Designing a minibinder for a Marichromatium GNAT family acetyltransferase

This site on a GNAT family acetyltransferase from Marichromatium mixes hydrophobic side chains, acidic and basic groups, and exposed backbone. A binder has to cover that surface while compensating the polar groups for the water it displaces.

Target sequence: MKALATPIRQAAASDREDLARLHIASIQGLCAGHYEAEALRAWTALLTPSVYDQALAEKLVLVAEQPGHGAVGLAILDPEAAEISALYVHPEAVGKGVGTALLEAMEQRAGAAGILTLTTRATLNARGFYAARGYLDVGPGHHRLPGGVRLPCVAMTKTLG

Starting binder sequence: MTLDEELREVLSDEFWEWYEDMIAESSPSERRRIRRRWRRGLRRARRSGAKRLNPLDFALPLN

This is the structural model for those sequences.
């Protein structure tokens, strides 16, 4: 269904502001119907530029770009946990294959690193996206935020290969 | 001094509770991974000369 190639590159520290903006926009635009407003506010309040420092130092962080629009997607693979830690697409870039391109790049890099099985704790709105791409629902989960806020999610897994 | 003792000294009560709950909810192997990452993050913050610890600089972006 993709009409265009989506350039994907590894993120650098200079991307932090764009990553935060894009991540927040994705949550506000795509997750809002699936979570309580208070939880969304707590979640987006965490996303300052500096929260990406650990991922930039210790994980694989990918950025998808569109000509004339800059960064429109991000993905984070945690190799120590064999987990997709983040996969977010800007609302204005939804339906253009960006999420698929990011997921495929993450899976290719994971496989090249010897990871046999990937997991993710998918947001409620993203369950269908992962299921369509071969991820199996293995049960409910959650993310715990400061202040006792919990974000329900779906634990999902895919064997690569 | 253990990592947990160091963190208890420098974190607000709210962030300490968040860390403590995360550790309590995790398997032993997950705890080791989390602590290793927080120790690395603490070292980075101290090398940069930060006067305050912001534990969100150690936290992963949410999925």
């Amino acid at each position: 269904m993709k009409a265009l190639a989506t350039p994907i590159r590894q993120a650098a520290a200079s991307d932090r502001e764009d990553l935060a903006r894009l991540h927040i926009a994705s949550i506000q635009g795509l997750c809002a119907g699936h979570y309580e407003a208070e939880a969304l506010r707590a979640w987006t309040a965490l996303l300052t530029p500096s929260v990406y420092d650990q991922a930039l130092a210790e994980k694989l962080v990918l950025v998808a770009e569109q000509p004339g629009h800059g960064a429109v997607g991000l993905a984070i693979l945690d190799p120590e946990a064999a987990e997709i830690s983040a996969l977010y697409v800007h609302p204005e870039a939804v339906g253009k294959g960006v999420g698929t391109a990011l997921l495929e790049a993450m899976e290719q890099r994971a496989g090249a690193a010897g990871i046999l099985t990937l997991t993710t704790r998918a947001t409620l709105n993203a369950r269908g996206f992962y299921a369509a791409r071969g991820y199996l629902d293995v049960g409910p989960g959650h993310h715990r935020l400061p202040g006792g806020v919990r974000l329900p999610c779906v634990a999902m897994t895919k064997t690569l290969g | 001094m253990t990592l947990d003792e160091e963190l208890r000294e420098v974190l607000s009560d709210e962030f300490w509770e968040w860390y403590e709950d995360m550790i309590a909810e995790s398997s032993p192997s997950e705890r080791r991974r989390i602590r290793r990452r927080w120790r690395r993050g603490l070292r980075r913050a101290r090398r940069s000369g930060a006067k305050r610890l912001n534990p969100l600089d150690f936290a992963l972006p949410l999925n």

Every structure and outcome here is computed, and none is measured. Substitutions are always in the binder, and each mutant is made from and compared with the working design, the best so far.

1. Q: Binder F15 rests on target P146, and the terminal N63 hydrogen-bonds with target I84, S85, Y88, T120 and R121. Is F15H+N63Q at least as good as the starting design?

A: No, it is predicted to fall short. The pose shifts, H15 has no lasting contact, and Q63 trades the bonds to I84, T120 and R121 for one to target E83. Either substitution could be responsible.

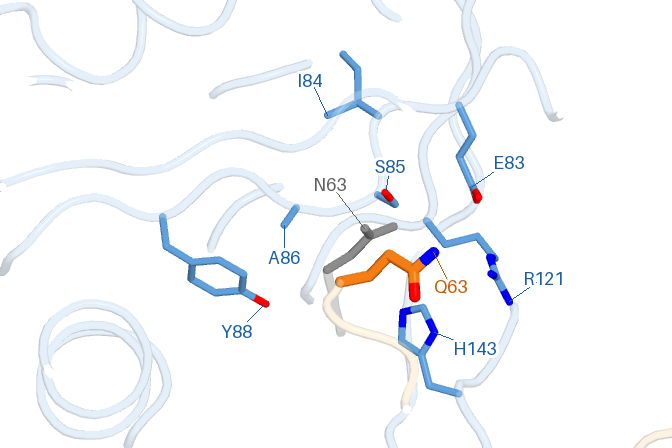
N63Q is shown with the old side chain gray, the new one orange, and target residues including E83, S85 and R121 blue. Throughout, dashed lines are the polar contacts of just the one model drawn; the description keeps to bonds found in a majority of the models.

2. Q: Binder R52 has no stable partner, D57 hydrogen-bonds to target S50, P61 grazes target S85, and L62 lies against target W43, H143 and L145. Does R52E+D57Q+P61L+L62F improve, impair or maintain binding?

A: It is predicted to improve binding, and it becomes the working design. In the binder's tail, L61 reaches target V51, Y52 and I76, while F62 adds target L151 and a backbone bond to Y88. Q57 meets target V51 and Q54, and E52 stays free. Fuller hydrophobic burial plausibly helps, though no substitution is isolated.

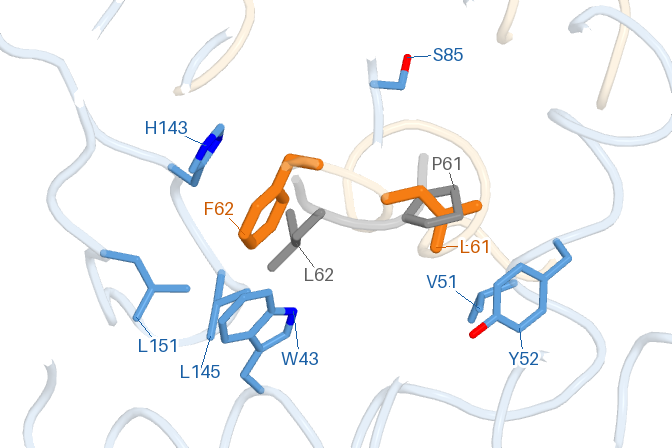
L62F+P61L is shown with target W43, V51, Y52 and L145.

3. Q: Binder V10 is off the interface, E25 engages target H142 and R144, R37 pairs with target E58, D78 and E80, and F62 occupies the target's W43 pocket. How does V10A+E25D+R37K+F62E change affinity?

A: It is expected to lower it. E62 leaves the pocket for target K59, K37 retains only D78, and D25 pairs with target R144 and R150. A carboxylate presumably suits the greasy pocket poorly.

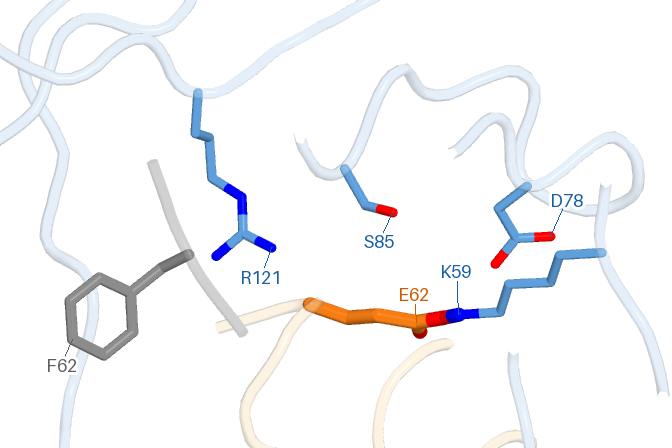
F62E is overlaid in the new pose with target K59, D78 and R121.

4. Q: Binder S12 is free, E25 pairs with target R144, L61 covers target V51, Y52 and I76, and F62 fills the pocket. Does S12P+E25D+L61P+F62N at least match the working design?

A: No, it is predicted to fall far short. P61 slides into the pocket and N62 bonds to target S85. The tail apparently gives up much of its hydrophobic packing.

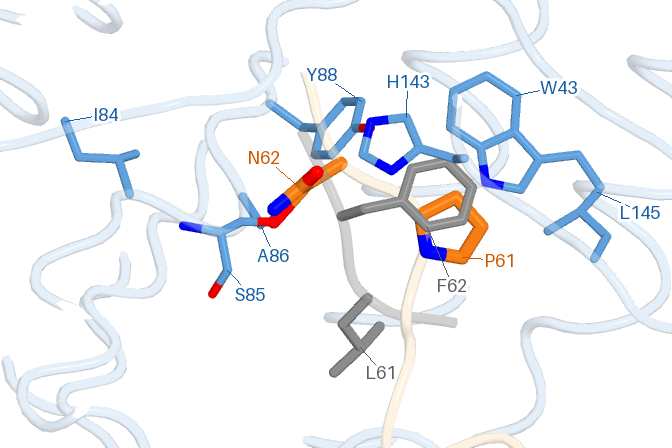
F62N+L61P is shown with target W43, S85, H143 and L145.

5. Q: Binder E25 engages target H142 and R144, and Q57 touches target V51 and Q54. Does E25D+Q57D strengthen, weaken or preserve binding?

A: Modelled binding weakens greatly. D25 loses H142 but gains target R150, D57 bonds only to target S50, and binder R37 loses target E58 and E80. The shorter side chains may seat the helices less well.

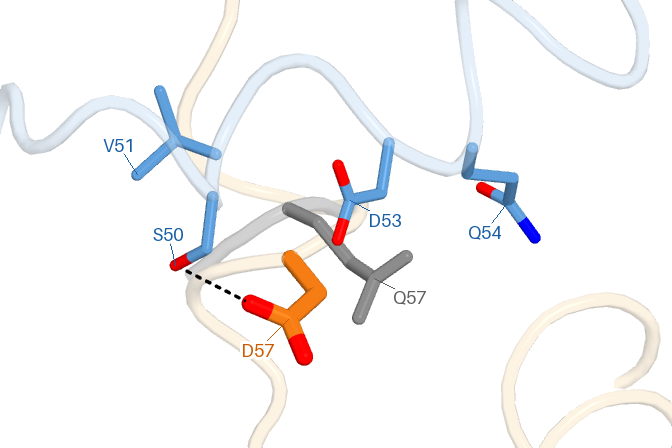
Q57D is shown with target S50, V51, D53 and Q54.

6. Q: On the binder's third helix, R37 pairs with target E58, D78 and E80, R44 touches target A57 and E58, and S48 is free. What does R37K+R44Y+S48E do to affinity?

A: It is expected to raise it, and this mutant is carried forward. Y44 lies across target D53, Q54, A57 and E58, while K37 and E48 make no lasting contact. The ring's broad contact with this target helix may outweigh the lost salt bridges.

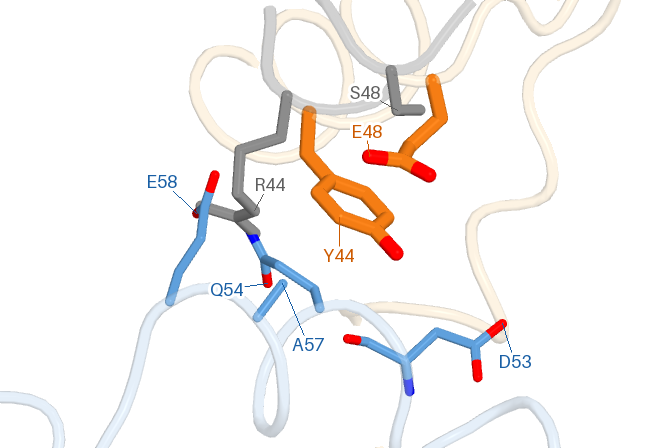
R44Y+S48E is overlaid in the new pose with target D53, Q54, A57 and E58.

7. Q: Binder E25 pairs with target R144, Y44 covers the target helix, and Q57 now bonds to target D53. Is E25D+Y44L+Q57L at least as good as the working design?

A: No, it is modelled as far worse. L44 touches only target Q54 and L57 only S50, although D25 adds target R150. Leucine offers neither a flat ring nor a hydrogen-bonding side chain, which may explain the drop.

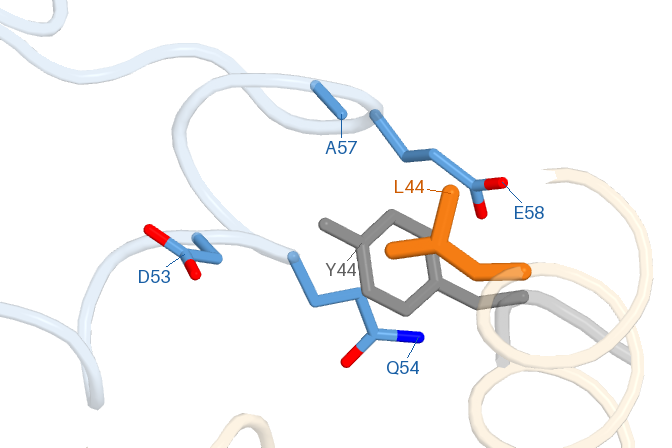
Y44L is shown with target D53, Q54, A57 and E58.

8. Q: Binder R33 leans on target R121, G41 skims target Q54, and Q57 bonds to target D53. Does R33Q+G41V+Q57T improve, impair or maintain binding?

A: It is predicted to impair binding severely. No reliable pose emerges, so contacts cannot explain why.

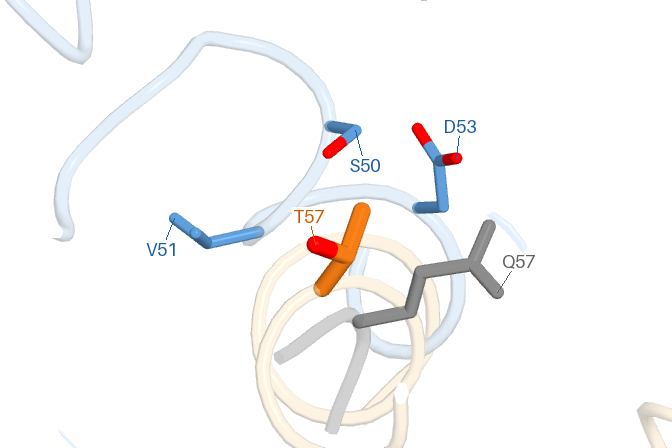
Q57T is laid onto the earlier pose with target S50, V51 and D53.

9. Q: Binder R43 brushes target E80, R47 pairs with target E58, and F62 fills the pocket. How does R43M+R47E+F62R change affinity?

A: Predicted affinity drops sharply, and the binder's placement is uncertain. Repulsion from target E58 and a charge in the hydrophobic pocket are both possible causes.

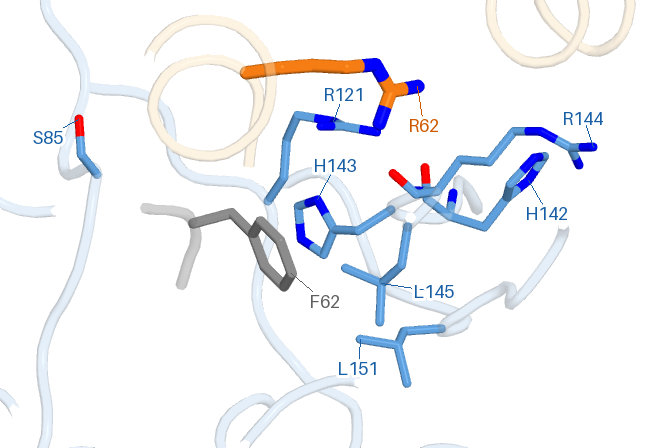
F62R is laid onto the earlier pose with target H143, L145 and L151.

10. Q: Binder R43 brushes target E80, F62 fills the pocket, and N63 hydrogen-bonds with target residues including L87, T120 and Y130. Does R43E+F62Y+N63E hold up against the working design?

A: No, it is predicted to fall far below it. Y62 moves to target S85 and A86, while E63 loses the hydrogen bonds and sits near the like-charged target E83. The added hydroxyl, the added charge or both may dislodge the tail.

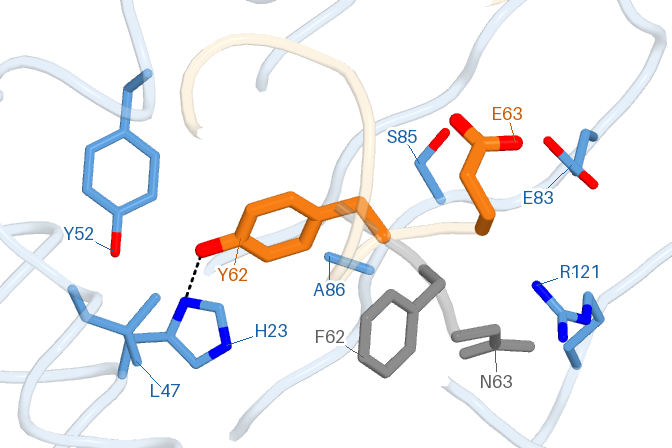
N63E+F62Y is overlaid in the new pose with target E83, S85, A86 and R121.

11. Q: Binder F58 touches target Q54, L61 covers target V51 and Y52, and F62 fills the pocket. Does F58I+L61R+F62Y strengthen, weaken or preserve binding?

A: It is expected to weaken it greatly, and it leaves no trustworthy pose. Putting charged or polar groups against hydrophobic surfaces is a possible cause.

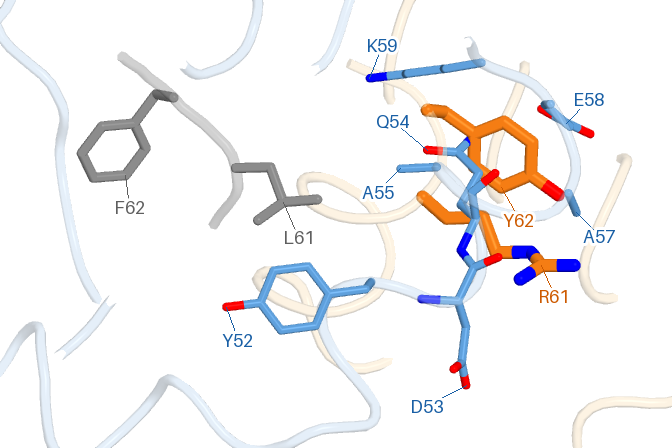
F62Y+L61R is laid onto the earlier pose with target Y52, Q54 and E58.

12. Q: Binder V10, in the first helix, and L53, in a loop, have no regular target contact. What does V10A+L53I do to affinity?

A: Predicted affinity rises, giving a new working design. Neither new residue holds the target, but binder W18 regains packing with target R144, E25 adds target R150, and L60 adds target V51. The effect seems indirect, and the contacts leave its origin unclear.

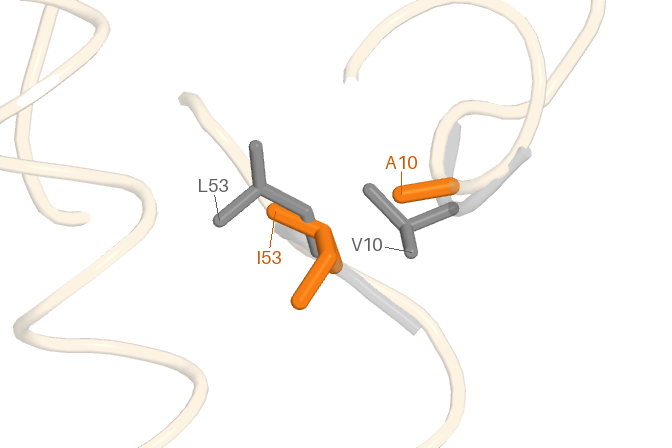
V10A+L53I is shown with no target residue close enough to draw.

13. Q: Binder R40 pairs with target E58, D78 and E80, and N63 bonds with target S85, L87, Y88, T120 and Y130. Does R40H+N63L at least equal the working design?

A: No, it is predicted to be much worse. H40 keeps only E80, and L63 keeps its backbone bonds but loses L87, T120 and Y130. Removing the positive charge and the amide may both be costly.

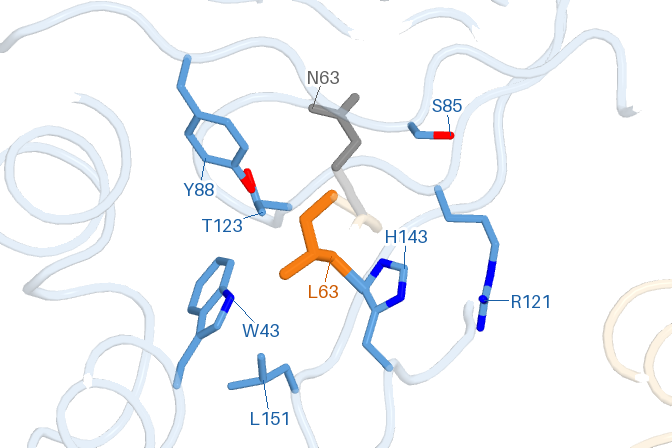
N63L is shown with target S85, Y88 and R121.

14. Q: Binder R40 pairs with those same target acids, Q57 bonds to target D53, and L61 covers target V51 and Y52. Does R40G+Q57M+L61F improve, impair or maintain binding?

A: It is expected to impair it. F61 adds target H23, I76 and S85, and M57 lies along target V51, D53 and Q54, but G40 forms no salt bridges. The extra packing apparently cannot repay the lost polar interactions.

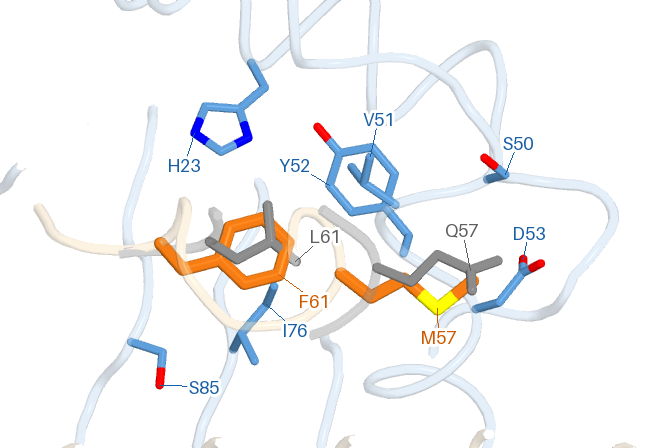
L61F+Q57M is shown with target H23, V51, Y52 and D53.

15. Q: Binder F15 grazes target P146, E25 pairs with target R144 and R150, K37 is free, and L61 covers target V51 and Y52. How does F15P+E25W+K37A+L61E change affinity?

A: It is predicted to lower it steeply. E61 abandons the hydrophobic patch for target R121, and W25 touches R144 without a salt bridge. Both losses plausibly matter, and proline may also disturb the binder's second helix.

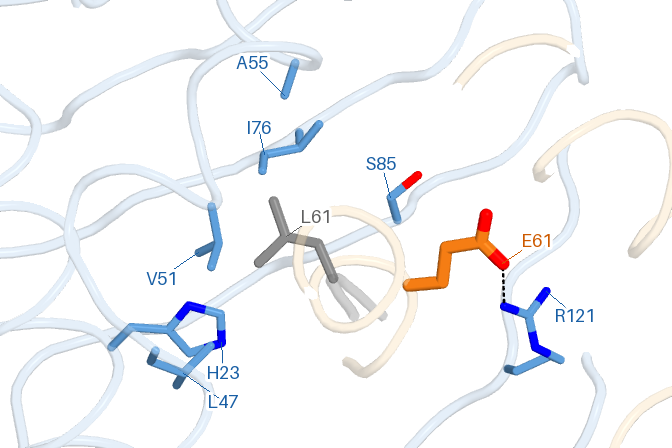
L61E is shown with target V51, I76 and R121.

16. Q: Binder D21 pairs with target R144, K37 is free, L60 touches target L46, L47 and V51, and L61 covers target V51 and Y52. Does D21Y+K37Y+L60F+L61Y at least match the working design?

A: No, it is modelled as far worse, with no dependable pose. Crowding by the larger rings is conceivable, but there are no contacts to confirm it.

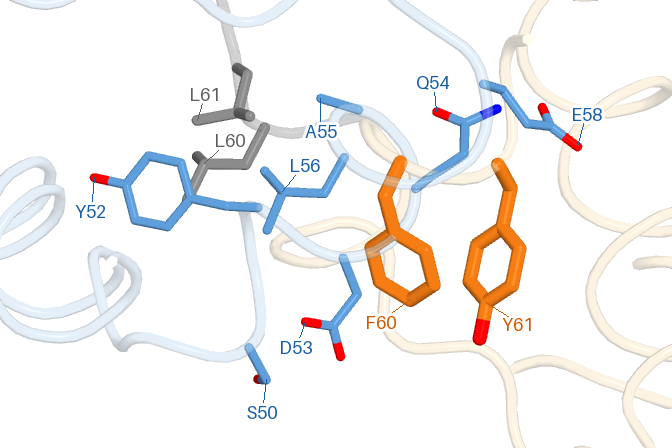
L61Y+L60F is laid onto the earlier pose with target S50, Y52 and Q54.

17. Q: Binder S12 is free, M22 touches target R144, Y44 covers target D53, Q54 and E58, and Q57 bonds to target D53. Does S12P+M22L+Y44R+Q57D strengthen, weaken or preserve binding?

A: Modelled binding weakens greatly. L22 keeps R144, but R44 only skims the target helix, and D57 bonds to target S50 close to the acidic D53. Lost packing and charge repulsion may both contribute.

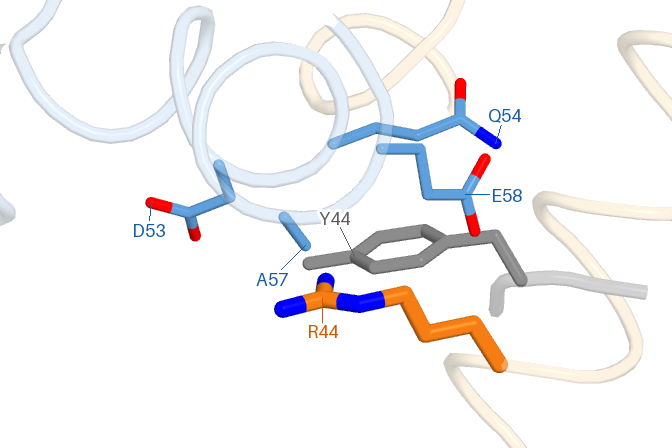
Y44R is shown with target D53, Q54, A57 and E58.

The best design overall is mutant 12, which is predicted to bind far better than the start. It carries V10A+R37K+R44Y+S48E+R52E+L53I+D57Q+P61L+L62F.

Final binder sequence: MTLDEELREALSDEFWEWYEDMIAESSPSERRRIRRKWRRGLRYARREGAKEINPLQFALLFN

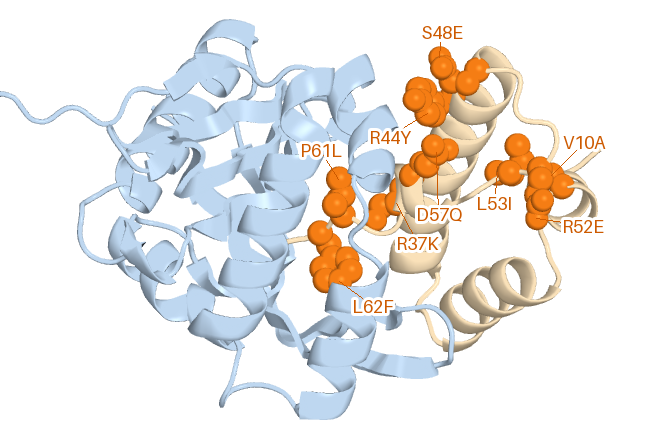
The final complex shows the target in pale blue and the binder in pale orange, with side chains that differ from the start as orange spheres.

Because substitutions come in groups, the preference at each position is an inference. The predictions favor a hydrophobic binder tail with a polar tip: leucines at 60 and 61 against target L46, L47, V51 and Y52, phenylalanine at 62 among target W43, H143, L145 and L151, and asparagine at 63 bonding to target L87, T120 and Y130.

On the binder's helices, they favor arginine at 40 for target E58, D78 and E80, tyrosine at 44 across the target helix, and neutral glutamine at 57 beside target D53. Binder W18, D21, M22 and E25 surround target R144 with packing and negative charge.

They disfavor mutants that put charged or polar groups at binder positions 61 or 62, place an acid at 57, shorten E25, or replace R40, Y44 or N63.